Reshaping a minibinder against a cupin domain

The binder covers a patch of strands and loops on an (S)-ureidoglycine aminohydrolase cupin domain-containing protein from Actinomycetes. On one side, a short acidic helix runs into a loop of small, mostly nonpolar residues. Alongside lie strands bearing valine, threonine, glutamine and charged side chains.

Target sequence: MTDHLLAPNAVLQGADVALADNPLAPEDVVAGSPRSGIVSLAAVGDTEVGVWELGVGVVQDTEVDEAFVVLSGEATVDFADGTPSLELRAGSIGRLAAGARTTWTVRETLRKVYVA

The 79-residue minibinder meets this surface with two helices. Starting sequence: SEIEELWEDAKEHYVYLEEAIVETKEQLKNPEEVENPEGLSEEELRAELAARLDRNKKKLPMTQVIIDRLKKEVEEENQ

Computed backbone of the complex, before any changes:
Amino acid sequence: MTDHLLAPNAVLQGADVALADNPLAPEDVVAGSPRSGIVSLAAVGDTEVGVWELGVGVVQDTEVDEAFVVLSGEATVDFADGTPSLELRAGSIGRLAAGARTTWTVRETLRKVYVA
Amino acid sequence: SEIEELWEDAKEHYVYLEEAIVETKEQLKNPEEVENPEGLSEEELRAELAARLDRNKKKLPMTQVIIDRLKKEVEEENQ
Repeated sequence: MTDHLLAPNAVLQGADVALADNPLAPEDVVAGSPRSGIVSLAAVGDTEVGVWELGVGVVQDTEVDEAFVVLSGEATVDFADGTPSLELRAGSIGRLAAGARTTWTVRETLRKVYVA
Repeated sequence: SEIEELWEDAKEHYVYLEEAIVETKEQLKNPEEVENPEGLSEEELRAELAARLDRNKKKLPMTQVIIDRLKKEVEEENQ
């Protein structure tokens, strides 16, 4: 039995991956009615590779150590500690430190591949 | 416009946070009157309320930053 959606020696199109609902706590939704989705694709060594999506709106979060590649969408990520904001678009490659307190302002539904 | 709606929502969220902070402060004064479906001890309940208060207080400055940015974006949309 395969434990992951992405088998070894296989490929998926990230834009087409079906996502499970990723409920947002009301206190974290600053604006809009964004929906979030997430799915784990594979474990590679000690890391998880997955797809995450967040709809138009403003959402606050506390991050885990991760790297990501944006497939589509547009967002700004602000950091509570004053770290310069990230401007994300298709093709952006980014890194988030564990414990970073962020605010995501999503202007076009953002879908990313993450490794964490 | 979508930006105006996000700006209005962010302002409402700021008020929600302010109200939640006031409510949590009152709950800390009268923990015996707080709904406790999980059956937390008083010590555990006070710790949860204090953590909630701290988290919401920390969200206010960032929420204000977002409100200010969205306001600028609304103003730019009208140019």

All structures and binding changes here are computed predictions, not observations. Each variant is made from, and compared with, the best design so far, called the incumbent.

Variant 1. Binder H13, in helix 1, hydrogen-bonds to the backbone of target E27 and V29 and rests against E27 and V30. If the binder carried H13L, would it bind more strongly? Prediction: No, binding would weaken, and the start remains the incumbent. Leucine touches only V30, and its side chain cannot form hydrogen bonds. Binder Y16 also leaves target E27, and binder K59 loses its salt bridge to target D28. These losses may contribute to the decline.

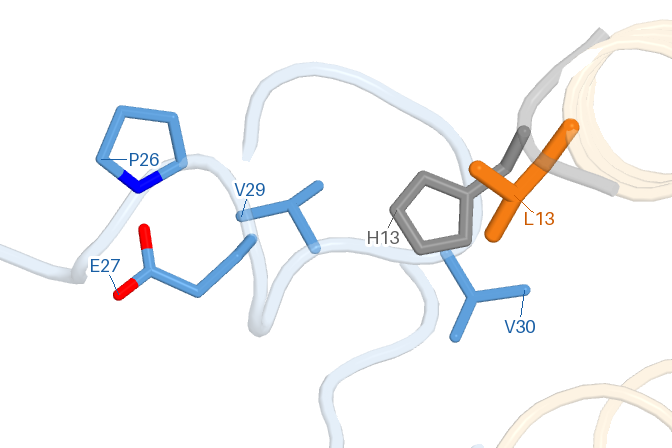
H13L beside target P26, E27, V29 and V30, with the old side chain gray, the new one orange and target residues blue. Here and below, any dashes link polar atoms that lie close in one sampled model; some don't hold up in repeat predictions, and the text doesn't count them.

Variant 2. H13M replaces the same histidine, while M62S shortens a helix 2 side chain that lies against target D78, F79, A80 and T103. Could the pair cost the binder some grip? Prediction: No, the grip stays about as before, and neither replacement is carried forward. M13 touches V30, and S62 only grazes target Q60 and T103. The contacts lost with H13L disappear here too, so those losses alone cannot explain both outcomes.

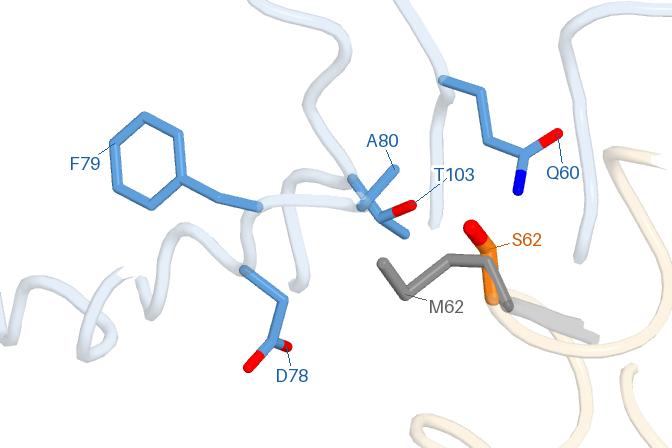
M62S with target Q60, D78, F79, A80 and T103.

Variant 3. Binder L6, in helix 1, sits against target A31. L6E: keep or toss? Prediction: Toss; binding worsens greatly. The variant has no reliable placement on the target. A likely reason is that glutamate brings a charge to a mostly nonpolar spot, where it would shed water without finding a partner.

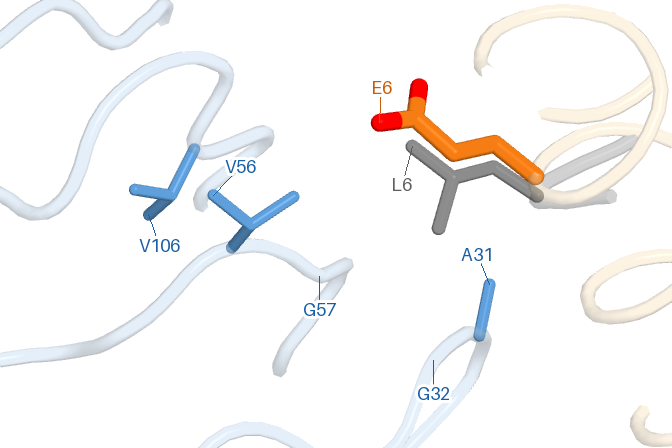
L6E laid onto the incumbent's pose, near target A31, G32, V56, G57 and V106.

Variant 4. In helix 2, binder I66 contacts target V58 and T103, while binder R69 forms a salt bridge with target D78 and lies near the like charge of target R107. Should I66Y and R69G go into affinity maturation together? Prediction: No; they seem to undermine binding severely. No dependable complex emerges. Tyrosine may crowd the strands, and glycine both removes the charge and tends to destabilize helices, but the effects cannot be separated.

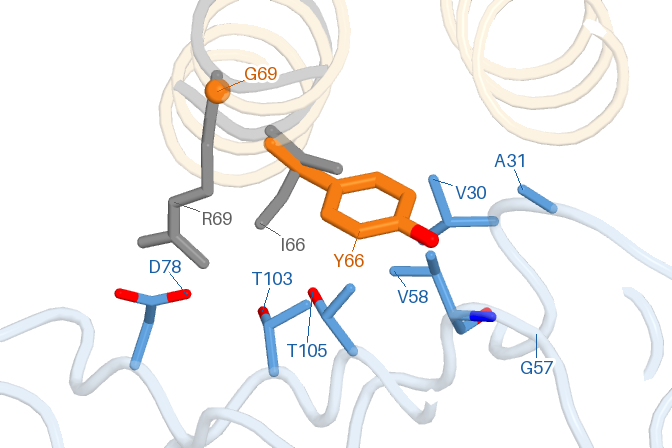
I66Y and R69G laid onto the incumbent's pose, near target V58, D78, T103 and T105.

Variant 5. Binder L6 touches target A31, and binder K59, in helix 2, pairs with target D28 and hydrogen-bonds to the E27 backbone. Good or bad for binding: L6H with K59H? Prediction: Good, and this variant becomes the incumbent. H6 lies against target A31 and G32, while H59 nestles against target Q60 and hydrogen-bonds with it. Binder A10 gains a backbone-to-backbone hydrogen bond with target V30. Binder D54 gains a salt bridge to target R101, although binder K58 brings a like charge near that arginine. The added polar contacts plausibly help, but neither replacement can take sole credit.

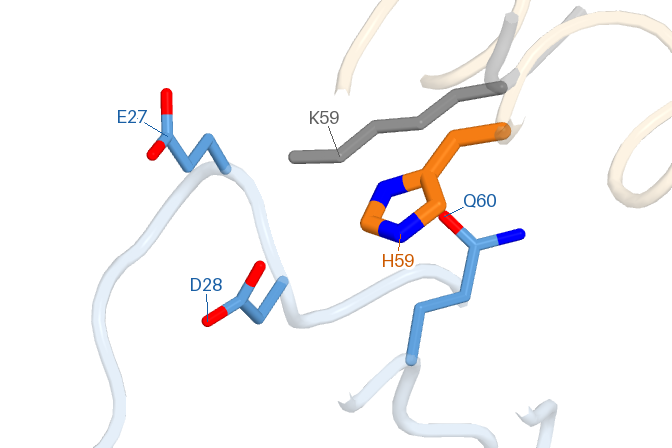
K59H with target E27, D28 and Q60.

Variant 6. Binder H59 now engages target Q60, and binder I66 still meets target V58 and T103. If the incumbent acquires H59S and I66L, which way would binding move? Prediction: Sharply downward, most likely, so both are dropped. The binder's position becomes uncertain. Serine may be too short to reach Q60, or leucine's different branching may fit the strands poorly.

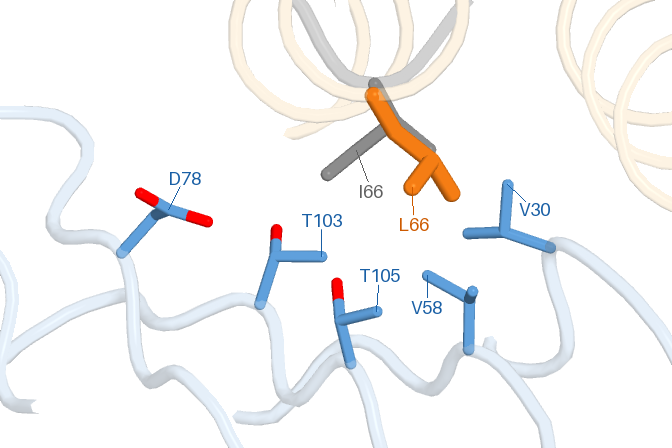
I66L laid onto the incumbent's pose, near target V30, V58, D78, T103 and T105.

Variant 7. Binder D9, in helix 1, touches target A31 and hydrogen-bonds to the G32 backbone. Would D9S make binding stronger? Prediction: No, it would stay about the same, and D9 remains. Serine keeps the A31 contact and bonds to the target's V30 backbone instead. Binder H59 also gains contact with target D61, including a hydrogen bond to its backbone. One small polar residue apparently stands in for another along this loop.

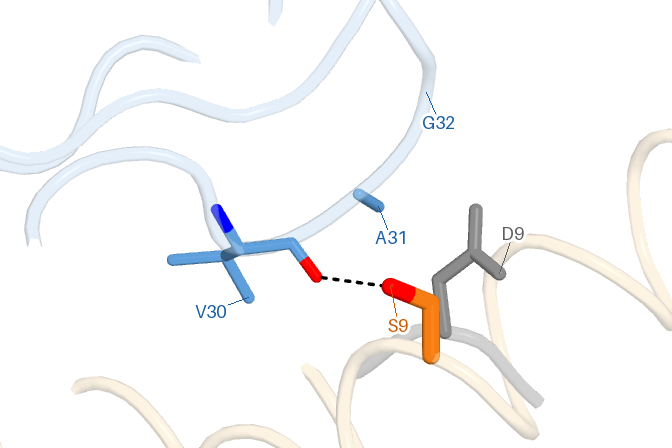
D9S with target V30, A31 and G32.

Variant 8. Binder L17, in helix 1, only brushes target Q60. Could L17M loosen the binder's grip? Prediction: No, the grip tightens, and M17 joins the incumbent. Methionine also just skims Q60, and binder M62 loses a contact with target T102. The contacts do not explain this gain.

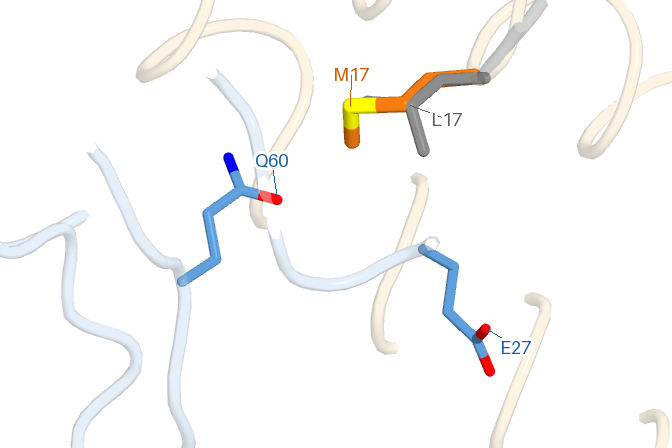
L17M with target E27 and Q60.

Variant 9. The backbone of binder A10, in helix 1, bonds to that of target V30, and binder R69 pairs with target D78. A10T with R69G: keep or toss? Prediction: Toss; binding becomes much worse. No trustworthy pose is found. Branched threonine may obstruct the close approach of the backbones. However, R69G also appears in variant 4 and could account for the damage by itself.

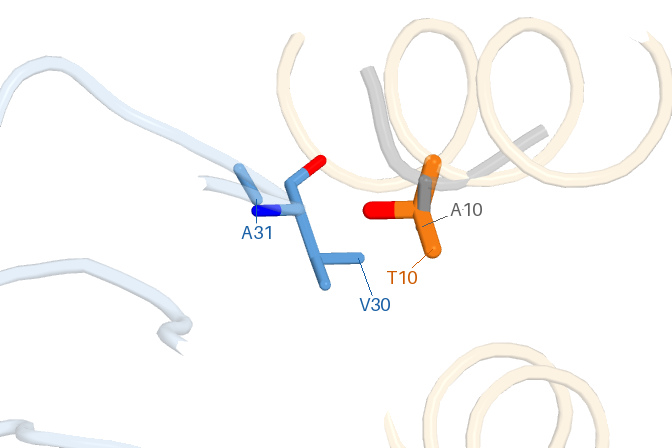
A10T laid onto the incumbent's pose, beside target V30 and A31.

Variant 10. Binder D9 still lies against target A31 and bonds to the G32 backbone. Should D9W go into affinity maturation? Prediction: No; it seems to weaken binding drastically. The binder cannot be placed with confidence. Tryptophan's large ring system probably finds too little room against a loop that accommodates aspartate or serine.

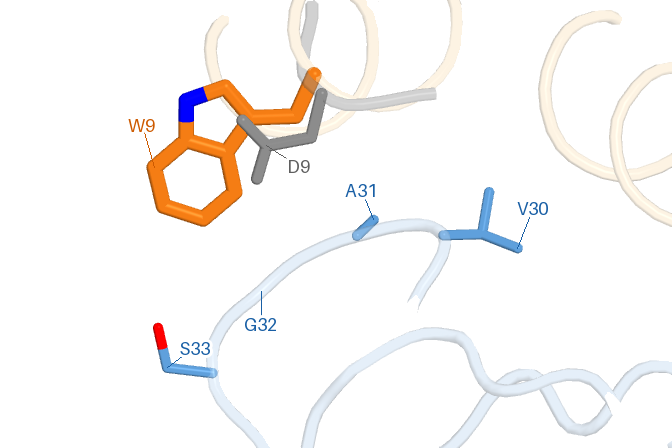
D9W laid onto the incumbent's pose, near target V30, A31, G32 and S33.

Variant 11. D9I puts a branched hydrocarbon where the same aspartate meets target A31 and G32. Is that good or bad for binding? Prediction: Very bad, and the incumbent stands. Again the pose is uncertain. Isoleucine is much smaller than tryptophan, so together with D9S this suggests that the position needs both compactness and a polar group for the loop backbone.

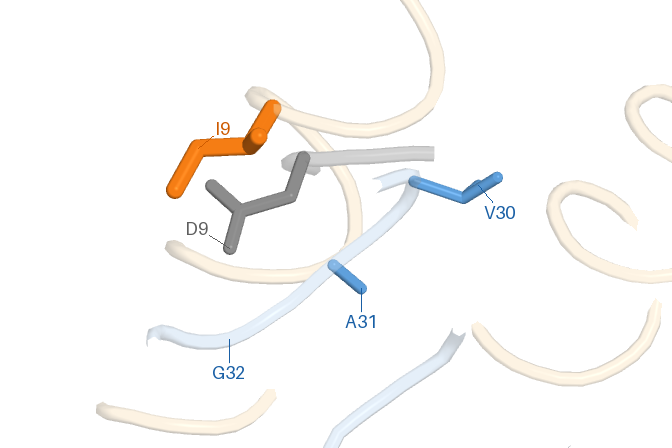
D9I with target V30, A31 and G32.

Variant 12. Binder R69 holds its salt bridge to target D78. If the incumbent acquires R69I, in which direction would binding move? Prediction: Far downward, most likely, so arginine stays. The binder adopts a different pose, with I69 against target V56 and R107. This lone replacement suggests that the D78 pairing helps hold helix 2 in place, which also fits both variants containing R69G.

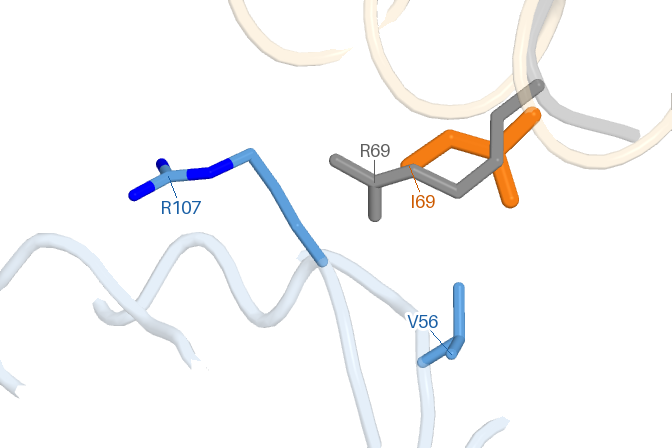
R69I near target V56 and R107, with the old binder laid onto the new pose.

Variant 13. Binder R55, in helix 2, leans on target E27 and forms a salt bridge with D28. If the binder carried R55L, would binding strengthen? Prediction: No, it would be roughly unchanged, and R55 is retained. Leucine settles against target R101. Binder M62 regains target T102, while binder T63 loses a hydrogen bond to target Q60. The new packing may offset the lost polar contacts.

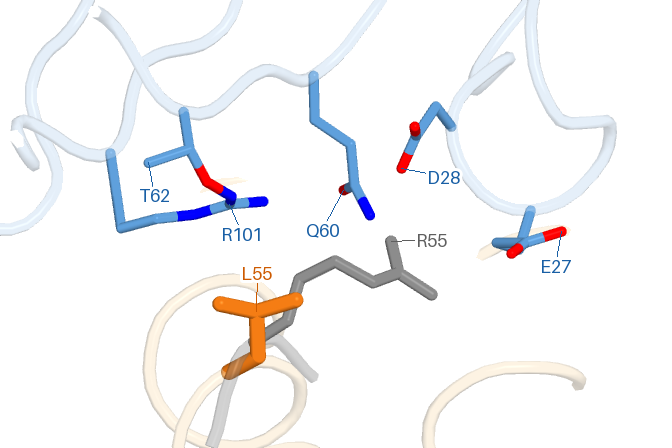
R55L with target E27, D28, Q60, T62 and R101.

Variant 14. In the current incumbent, binder H59 rests against target Q60, R101 and T102. Could H59R cost the binder some grip? Prediction: No, the grip tightens, making this the new incumbent. Arginine forms a salt bridge with target D28 and a hydrogen bond to the E27 backbone while still touching Q60, although binder R55 stops packing against E27. Its length and positive charge seem to combine the original lysine's interactions with histidine's contact at Q60.

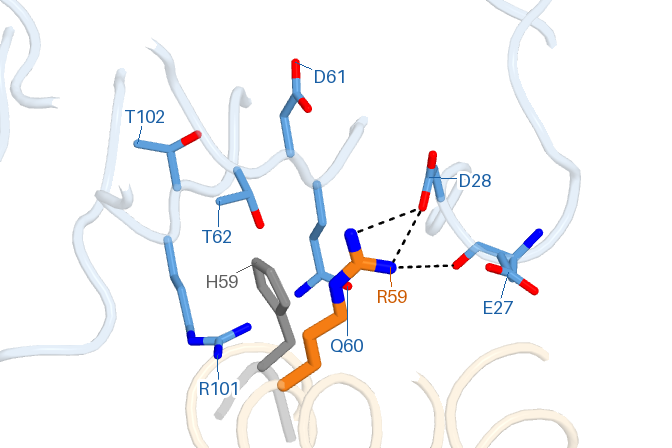
H59R with target E27, D28, Q60, R101 and T102.

Variant 15. Binder H13 lies against target E27, V29 and V30 and hydrogen-bonds to the backbone of E27 and V29. H13F: keep or toss? Prediction: Toss; binding worsens by a wide margin. Phenylalanine touches the same residues without the hydrogen bonds. Binder A10, Y16 and D54 lose their respective links to target V30, E27 and R101, though binder R59 and M62 pack more extensively. A larger, rigid, nonpolar ring may disturb how the binder seats on the loop in a way that flexible methionine need not.

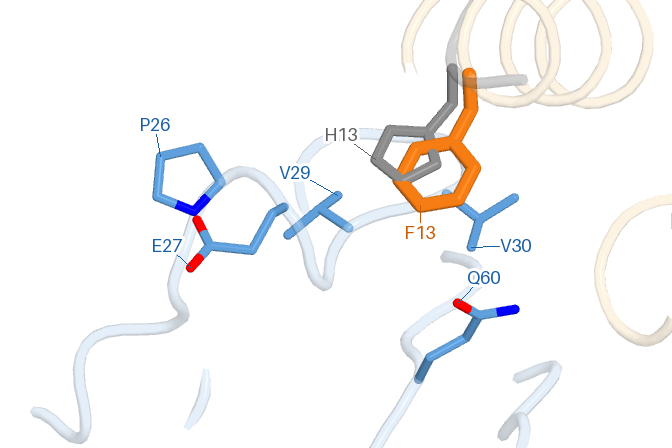
H13F with target P26, E27, V29, V30 and Q60.

Variant 16. In helix 2, binder D54 pairs with target R101, and binder R59 engages target E27, D28 and Q60. Should D54M and R59Y go into affinity maturation? Prediction: No; they seem to undermine binding heavily, and neither is kept. No convincing arrangement of the complex emerges. Each replacement removes a charge used in a salt bridge, a plausible cause, though their separate shares are unknown.

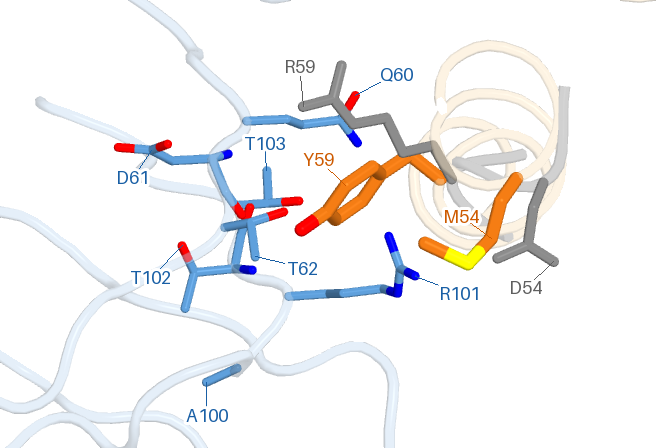
R59Y and D54M laid onto the incumbent's pose, near target Q60, D61, R101 and T102.

The best design overall is variant 14, which is predicted to bind far better than the start. It carries L6H, L17M and K59R, the last reached by way of histidine.

Final sequence: SEIEEHWEDAKEHYVYMEEAIVETKEQLKNPEEVENPEGLSEEELRAELAARLDRNKKRLPMTQVIIDRLKKEVEEENQ

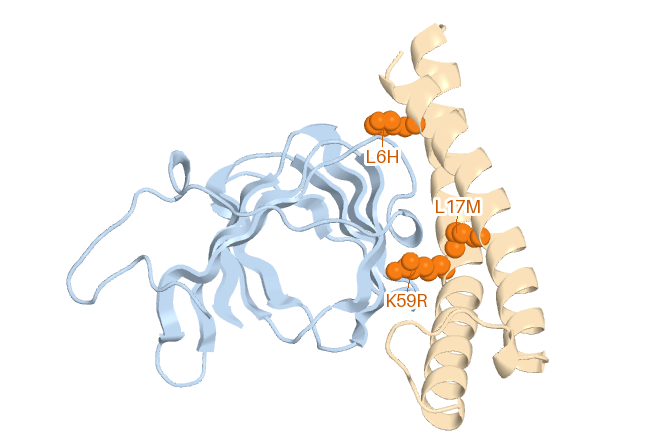
The final complex, with the target pale blue, the binder pale orange and side chains that differ from the start as orange spheres.

What does this target want from a binder? Along helix 1, the predictions favor a close, hydrogen-bonded fit to the target backbone from E27 to G32. Binder position 9 does best with a small polar side chain, aspartate or serine. Histidine is favored at 13, where it offers both packing and hydrogen bonds, although methionine is tolerated alongside M62S. Alanine at 10 lets the backbones meet. Position 6 accepts leucine or histidine against target A31, with histidine tested only in a pair, and methionine is preferred to leucine at 17 for no evident reason.

Along helix 2, the predictions favor complementary charges: arginine at 59 for target D28, also reaching E27 and Q60, and arginine at 69 for target D78. Binder D54 opposite target R101 and binder I66 against target T103 are sensible to retain, though, like A10, they are replaced only in pairs. Binder positions 55 and 62 appear more forgiving. The predictions argue against negative charge at 6, bulky hydrophobic residues at 9, leucine or phenylalanine at 13, and giving up the salt bridge at 69.